A single tryptophan, the only one in the protein, sits in a helix near the N terminus of our target, an addiction module antidote protein from Burkholderiales. The binder is a nanobody.

Target sequence: MKHTDWLNNKLKDDNFAAQYLTQAAQDLEPAVFIAALRHVVDARGGLAKVADVGNLSKASLYKAIPHSGQGNPTARTMFAALRASGLNLTFSAATQ

Starting nanobody: EVQLVESGGGLVQAGGSLRLSCVASGISKSGMPVAWYRQPPGNERDWVATILINDELHADSVKGRFTVSRDNAKNTLYLQMNSLEPEDTATYYCWDFFKDIWGQGTLVTVSS

A model of the two together, with the target as the first chain:
């Protein structure tokens, strides 16, 4: 199975997608999370669904959440992408 | 520039064990190796195992025999392979989540 096909299929699973984004969020480099978010979006409805859910243009979304991770999405854009993907944010305290 | 470097491959008898390592090397340490794949001779590259935060996923063919782990401080991904079988003979590759890049591979040969 080709790698890209495997990842796209696994990202359709709710638990896998959530853990994938959570793993990406552990990196200090914001581009890691932005790239991961784009992969999840592509697997779960694409930018068209994010545009619809968030009342945003597709052109702005291509710039905000590119595959390279070299974008700077607003919090509004990020939440729209998560909602369109059927995912929620949760927070936990840092372990001491 | 980041490169992934797999190591630990070699020749082992059936029933034996090997531990593979994958480290991100280069000037930048932003690589994120999270998965192992393998390419048996003459075949396509197949998924083996993936580690996420606290979850470990395996292909059915290696479940119970292989364990994946990651040392975030060293940016190193490990694959512990136990109870090796000749069918495990392959070149093993790690995959970087962020850069969508592969290592050069390390050959594992399991003899009967």
């Amino acid at each position: 199975m080709k790698h890209t096909d495997w990842l796209n299929n696994k990202l359709k699973d709710d638990n896998f997608a959530a853990q994938y984004l959570t793993q990406a969020a552990q990196d200090l480099e914001p581009a890691v999370f932005i790239a991961a978010l784009r992969h999840v979006v592509d697997a779960r409805g694409g930018l068209a669904k994010v545009a619809d859910v968030g009342n945003l243009s597709k052109a702005s979304l291509y710039k905000a959440i590119p595959h390279s991770g070299q974008g700077n999405p607003t919090a509004r854009t990020m939440f729209a992408a998560l909602r369109a993907s059927g995912l929620n944010l949760t927070f936990s305290a840092a372990t001491q | 520039e980041v490169q992934l470097v797999e190591s630990g491959g070699g020749l082992v008898q059936a029933g034996g064990s090997l531990r593979l390592s994958c480290v991100a090397s280069g000037i930048s340490k932003s690589g994120m190796p999270v998965a192992w794949y393998r390419q048996p001779p003459g075949n396509e590259r197949d998924w083996v195992a993936t580690i996420l935060i606290n979850d470990e996923l395996h292909a059915d063919s290696v479940k119970g025999r292989f364990t994946v782990s990651r040392d975030n401080a060293k940016n190193t991904l490990y694959l512990q392979m136990n109870s090796l079988e000749p069918e495990d003979t392959a070149t093993y590759y790690c995959w970087d989540f962020f850069k969508d890049i592969w290592g050069q591979g390390t050959l594992v040969t399991v003899s009967s």

Numbering runs sequentially along each chain, with no antibody scheme. Every structure and effect described here is computed, not measured. Each step makes substitutions in the incumbent, the best design so far, and is compared with it. The starting nanobody has no reliable pose on the target.

Problem. The binder takes Leu57Tyr in CDR2, with Trp95Tyr and Phe98Glu in CDR3. None of the old residues has known contacts. Would this hurt how it sticks to the target?

Solution. Yes, it is predicted to hurt. No dependable pose emerges, so contacts cannot explain the loss, and the incumbent stays.

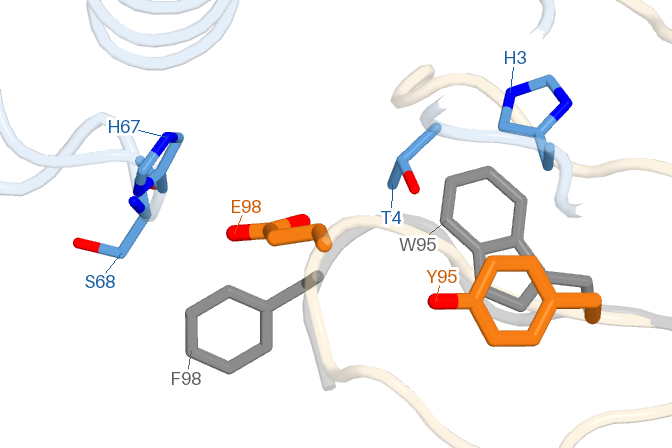
Phe98Glu and Trp95Tyr near target His3, Thr4, His67 and Ser68, with old side chains gray, new ones orange and target residues blue. Throughout, dashed lines are the polar contacts of just the one model drawn; the discussion ignores those that don't recur across predictions.

Problem. Is it true that Leu52Pro and Ile53Phe in CDR2, with Phe97Asp in CDR3, all without established partners, would leave binding unaffected?

Solution. No, predicted binding drops, and the pose remains uncertain. Proline restricts the backbone and aspartate replaces a nonpolar ring with a charge, but neither can be singled out.

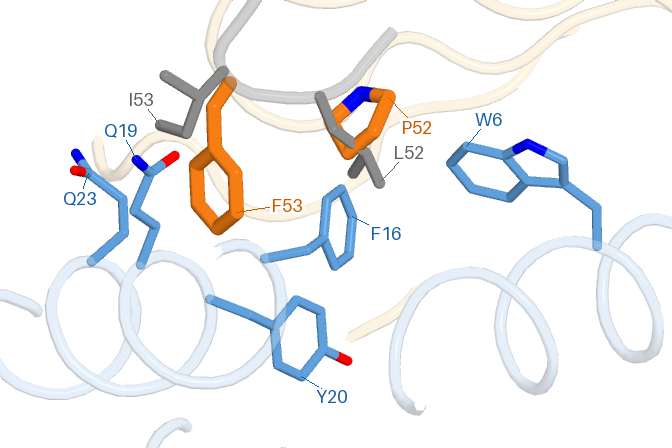
Ile53Phe and Leu52Pro, the old binder overlaid on the new pose, with target Trp6, Phe16 and Tyr20.

Problem. What happens when the binder carries Leu52Ile, Ile53Leu and Asp55Asn, three CDR2 positions whose contacts are unknown?

Solution. Predicted binding stays level, so the incumbent remains, but a pose appears. Binder Ile52 rests on target Phe16 and Gln19, Leu53 lies against Gln19, Thr22 and Gln23, and Asn55 hydrogen-bonds to Gln19.

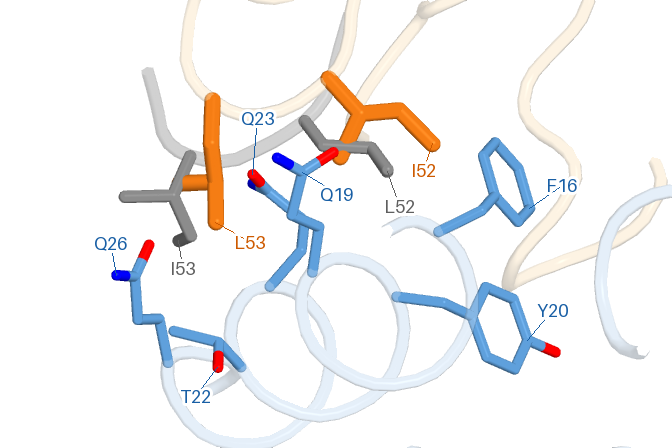
Ile53Leu and Leu52Ile with target Phe16, Gln19, Thr22 and Gln23.

Problem. Binder Ser28, in CDR1, has no known partner. Would Ser28Thr help or hurt the interaction?

Solution. Neither, really, in the prediction. Threonine keeps the hydroxyl and adds only a methyl group. The pose is unresolved, and the substitution is set aside.

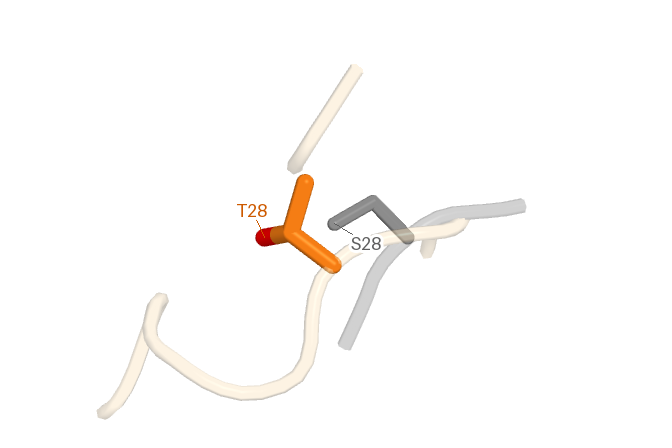
Ser28Thr, with no target residue close enough to draw.

Problem. Would Leu52Lys alone, at a CDR2 position still unplaced in the incumbent, hurt how the binder sticks?

Solution. Yes, it is predicted to hurt. There is no trustworthy pose, but if position 52 faces target Phe16, as in step 3, lysine would bring a charge against a nonpolar ring.

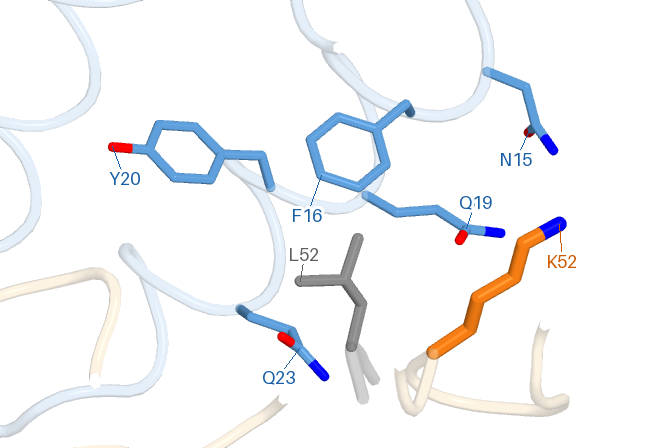
Leu52Lys with target Phe16, Gln19 and Tyr20.

Problem. Binder Met32, in CDR1, has no assigned contacts. Is it true that Met32Lys would leave binding unaffected?

Solution. Yes, predicted binding is essentially unaffected, and the incumbent stands. The pose is still uncertain, but this position seems to tolerate charge better than position 52.

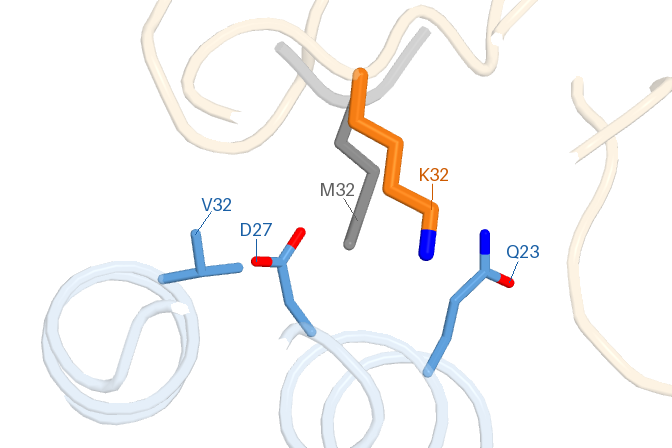
Met32Lys with target Gln23, Asp27 and Val32.

Problem. What happens with Ser30Asn in CDR1 plus Leu52Met and Ile53Leu in CDR2, where the old contacts are undefined?

Solution. Predicted binding holds level, and nothing is carried forward. Binder Asn30 only grazes target Asp27 and Glu29. Met52 settles on Phe16, Gln19 and Tyr20, while Leu53 meets Thr22 and Gln23 and hydrogen-bonds to Gln23 through its backbone. Again, a nonpolar residue at 52 finds the aromatic patch.

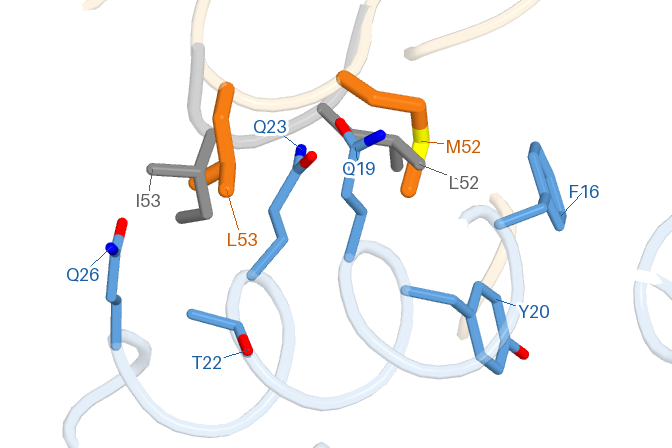
Ile53Leu and Leu52Met with target Phe16, Tyr20, Thr22 and Gln23.

Problem. Would Leu52Asn, Ile53Thr and Asp55Tyr, replacing CDR2 residues with no settled contacts, help or hurt?

Solution. Hurt, according to the prediction, and no firm pose results. A small polar residue at 52 may cover the target's rings poorly, though the other substitutions could be responsible.

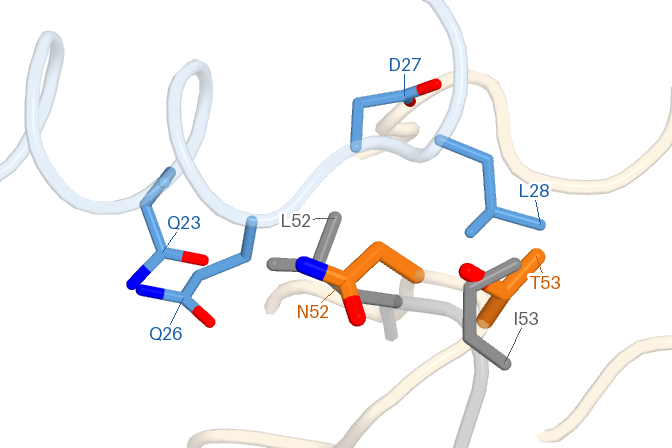
Leu52Asn and Ile53Thr, the old binder overlaid on the new pose, with target Gln23, Gln26 and Asp27.

Problem. The binder takes Asp55Ser in CDR2, with Phe97Arg and Phe98Gln in CDR3, again without known contacts. Would this hurt how it sticks?

Solution. Yes, it is expected to hurt. The pose stays unclear. Making both phenylalanines polar may cost CDR3 a surface it could bury.

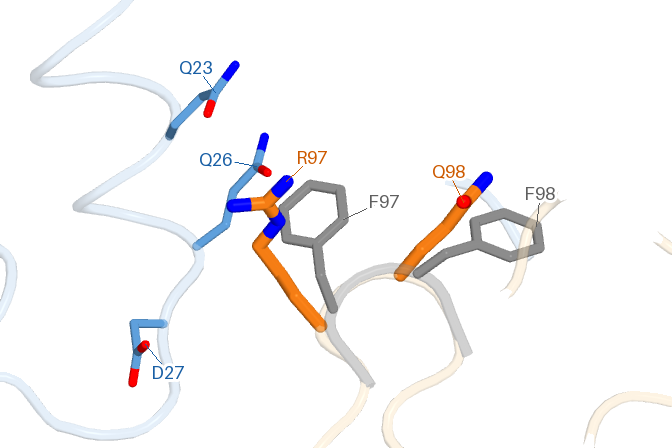
Phe97Arg and Phe98Gln, the old binder overlaid on the new pose, with target Gln23, Gln26 and Asp27.

Problem. Is it true that Leu52Ile and Ile53Gln in CDR2, with Phe98Gly in CDR3, none with defined partners, would leave binding unaffected?

Solution. No, computed binding falls, with no reliable pose. Ile52 was tolerated in step 3, which casts suspicion on Gln53 or on the missing side chain at 98.

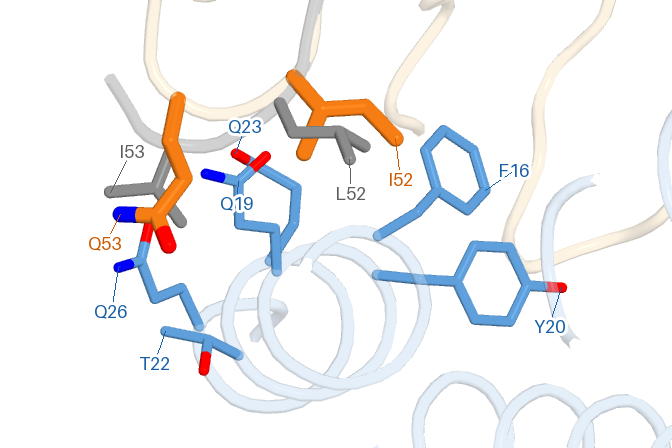
Leu52Ile and Ile53Gln with target Phe16, Gln19, Thr22 and Gln23.

Problem. What happens when Ile53His alone alters CDR2, where the isoleucine has no established contacts?

Solution. Predicted binding stays level, and the incumbent is unchanged. No pose firms up, but position 53 apparently need not be strictly nonpolar.

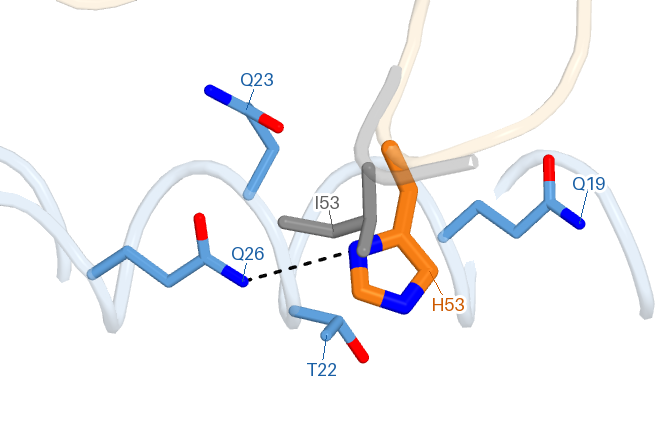
Ile53His with target Gln19, Thr22, Gln23 and Gln26.

Problem. Would Met32Glu in CDR1, Leu52Tyr in CDR2 and Phe97Met in CDR3, all at unplaced positions, help or hurt?

Solution. Neither, by prediction, so they are not kept. Binder Glu32 finds no lasting partner. Tyr52 lies on target Phe16, Tyr20 and Gln23 and hydrogen-bonds to Gln23, while Met97 touches Tyr20. The aromatic patch seems to accept a ring too.

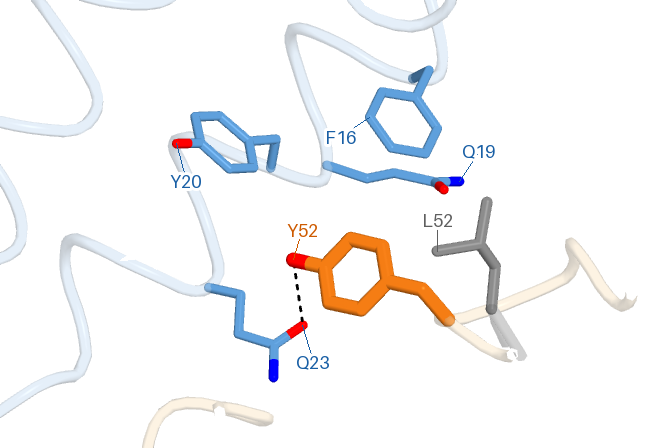
Leu52Tyr, the old binder overlaid on the new pose, with target Phe16, Tyr20 and Gln23.

Problem. Binder Phe98, in CDR3, has no known contacts. Would Phe98Leu hurt how the binder sticks?

Solution. No, it is predicted to help, and this design becomes the incumbent. Leu98 nestles against target Tyr20, Gln23, Ala24 and Val32. This largely nonpolar spot may fit a branched side chain better than a broad ring. That reading also agrees with the losses in designs carrying glutamate, glutamine or glycine here.

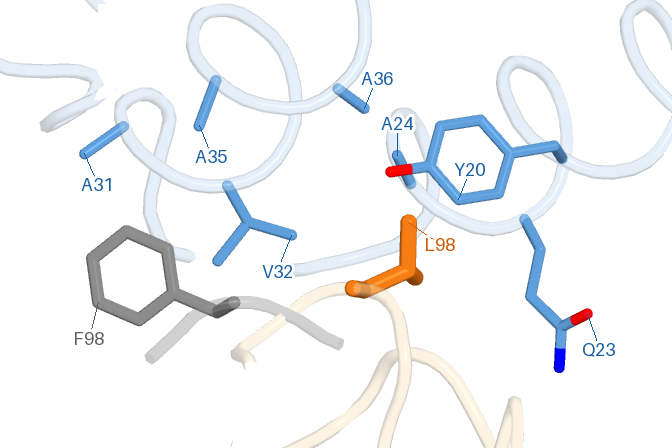
Phe98Leu with target Tyr20, Gln23, Ala24 and Val32.

Problem. In CDR1, binder Gly31 brushes target Gln23. In CDR2, Ile53 rests on Thr22 and Gln23, its backbone hydrogen-bonded to Gln19. In CDR3, Phe97 lies against Leu7, Phe16 and Tyr20. Is it true that Gly31Glu, Ile53Arg and Phe97Leu would leave binding unaffected?

Solution. No, predicted binding rises, and all three enter the incumbent. The backbones of binder Glu31 and Leu97 hydrogen-bond to target Gln23 and Tyr20, respectively. Arg53 lies along Gln19, Thr22 and Gln23 and hydrogen-bonds to Gln19.

Elsewhere, binder Leu52 reaches target Tyr20 and Asp100 bonds to His3, while Asn54 loses its backbone bond to Gln19 and Trp95 leaves Trp6. Arginine's long stem and polar tip plausibly suit this glutamine-rich helix, but the credit cannot be divided.

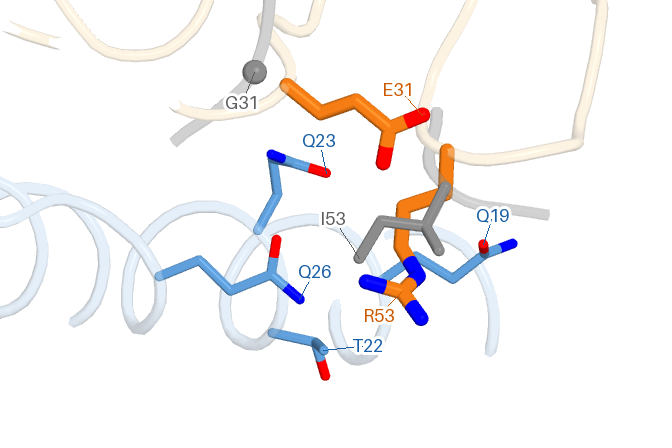
Ile53Arg and Gly31Glu with target Gln19, Thr22, Gln23 and Gln26.

Problem. Binder Ser30 skims target Gln23, Gln26 and Asp27, Asp55 hydrogen-bonds to Asn15 and Gln19, and the Leu97 backbone bonds to Tyr20. What happens with Ser30Tyr, Asp55Glu and Leu97Ile?

Solution. Predicted binding deteriorates, and the incumbent stays. Binder Tyr30 only grazes target Gln26 and Asp27, Glu55 merely brushes Lys10 and Phe16, and Ile97 touches Leu7 and Tyr20 without the backbone bond. Binder Leu52 slips off Tyr20, and Arg53 stops packing on Gln19. These losses may outweigh new bonds from Arg53 to Gln23 and Gln26 and a contact from Leu57 to Lys10.

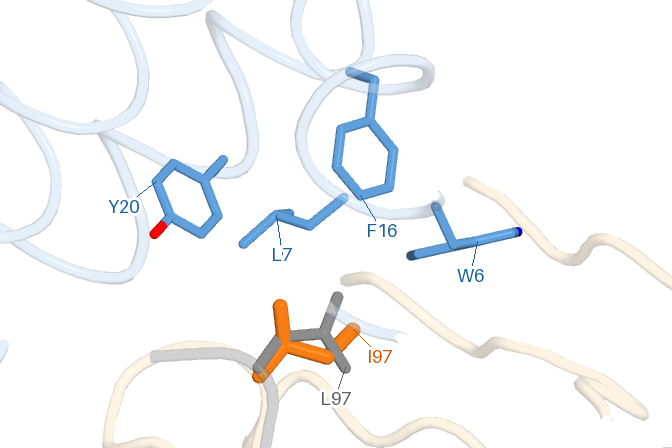
Leu97Ile with target Trp6, Leu7, Phe16 and Tyr20.

Problem. Binder Ser28 hydrogen-bonds to target Asp27, Lys99 in CDR3 forms a salt bridge with the same aspartate, and Asn54 has no steady partner. Would Ser28Thr, Asn54Gly and Lys99Arg help or hurt?

Solution. Help, in the prediction, giving a new incumbent. Binder Thr28 and Arg99 keep both links to target Asp27, and Arg99 adds packing on Val32. Gly54 makes no lasting contact, but Arg53 gains bonds to Gln23 and Gln26, while Asp55 loses its bond to Asn15. The broader arginine at 99 may contribute, or glycine may relax CDR2, though neither is tested alone.

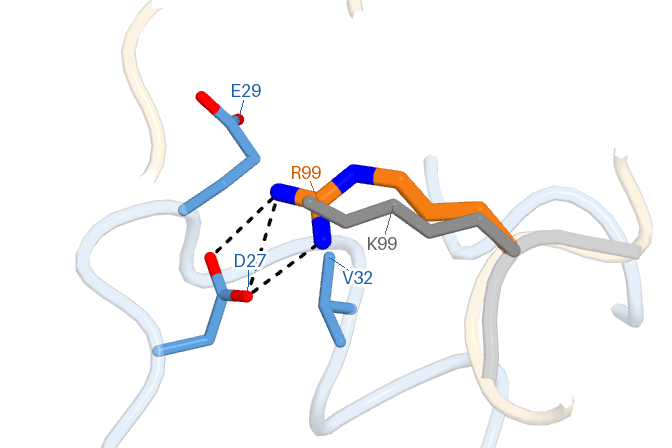
Lys99Arg with target Asp27, Glu29 and Val32.

Problem. Binder Val34 in CDR1 has no steady contact, Leu57 covers target Trp6, Lys10 and Phe16, and Asp100 in CDR3 hydrogen-bonds to His3. Would Val34Met, Leu57Tyr and Asp100Tyr hurt how the binder sticks?

Solution. No, the prediction shows no real effect, and the incumbent remains. Binder Met34 also lacks a partner, Tyr57 covers the same three residues, and Tyr100 trades the bond for packing on target Thr4, Leu7 and His39.

Binder framework residues Tyr37 and Glu44 bond to the target backbone at His3 and Met1, respectively, and Trp95 reaches Thr4. Meanwhile, Arg53 stops packing on Thr22, and Leu98 on Gln23. Gains and losses may simply cancel.

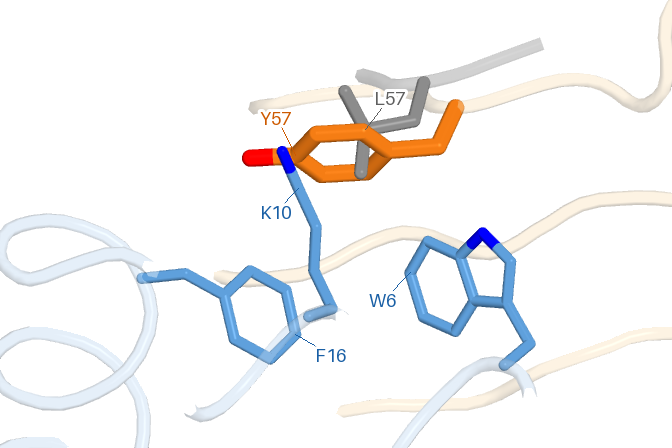
Leu57Tyr with target Trp6, Lys10 and Phe16.

Problem. Binder Thr28 hydrogen-bonds to target Asp27. Arg53 bonds to Gln19, Gln23 and Gln26 and lies along Gln19, Thr22 and Gln23, while Asp55 brushes Asn15 and Gln19. Is it true that Thr28Gln, Arg53Tyr and Asp55Thr would leave binding unaffected?

Solution. No, predicted binding drops sharply. Binder Gln28 rests on target Leu28 without the Asp27 bond, and Tyr53 retains only packing on Gln23. Thr55 bonds to Gln19, but Glu31 and Leu98 both lose their hold on Gln23. The collapse of the hydrogen-bond network is a likely cause, though no single substitution is isolated.

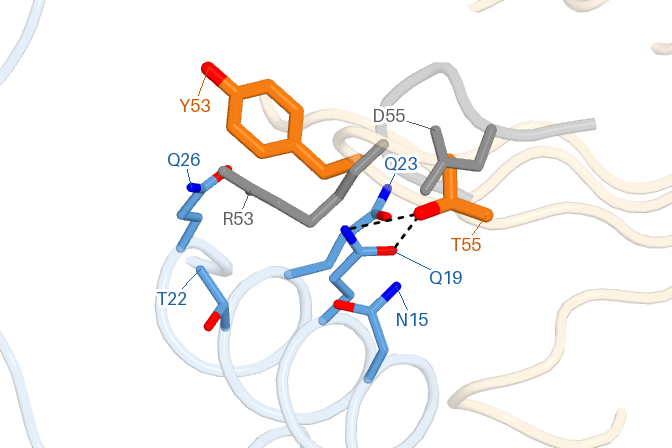
Arg53Tyr and Asp55Thr with target Asn15, Gln19, Gln23 and Gln26.

The best design is the incumbent from step 16, carrying Ser28Thr, Gly31Glu, Ile53Arg, Asn54Gly, Phe97Leu, Phe98Leu and Lys99Arg. Its predicted binding is far better than that of the starting nanobody, and its modelled interface is moderately confident.

Final sequence: EVQLVESGGGLVQAGGSLRLSCVASGITKSEMPVAWYRQPPGNERDWVATILRGDELHADSVKGRFTVSRDNAKNTLYLQMNSLEPEDTATYYCWDLLRDIWGQGTLVTVSS

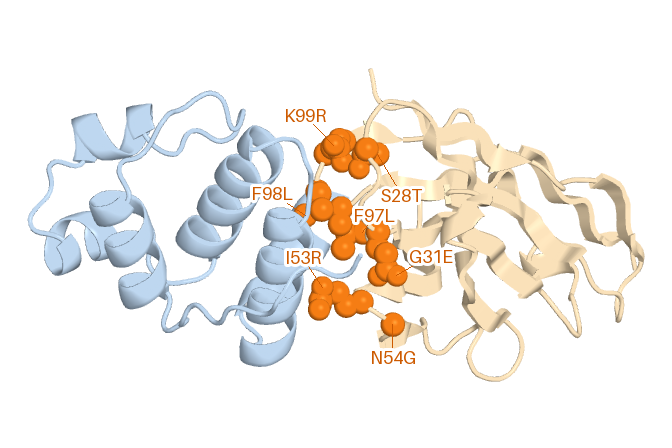
The final complex, target pale blue and binder pale orange, with side chains that differ from the start as orange spheres.

What, then, does this target want? The predictions favor nonpolar cover for its helical surface. Leucine at binder position 98, against target Tyr20, Ala24 and Val32, is the one improvement shown in isolation. Binder Leu52 covers target Phe16 and Tyr20, while Leu57, Trp47 and Thr50 meet Trp6, and Trp95 meets His3 and Leu7.

Alongside this, the predictions favor well-placed polar partners, though the evidence comes from combined substitutions. Binder Arg53 spans the target's three glutamines at 19, 23 and 26, and Thr28 and Arg99 share target Asp27. The backbones of binder Glu31 and Leu97 bond to target Gln23 and Tyr20, and Asp100 bonds to His3.

The predictions disfavor lysine at binder position 52 and, less certainly, proline or asparagine there, charged residues at 97, and polar residues or glycine at 98. They also argue against combinations that break the hydrogen bonds to the target's glutamines and Asp27.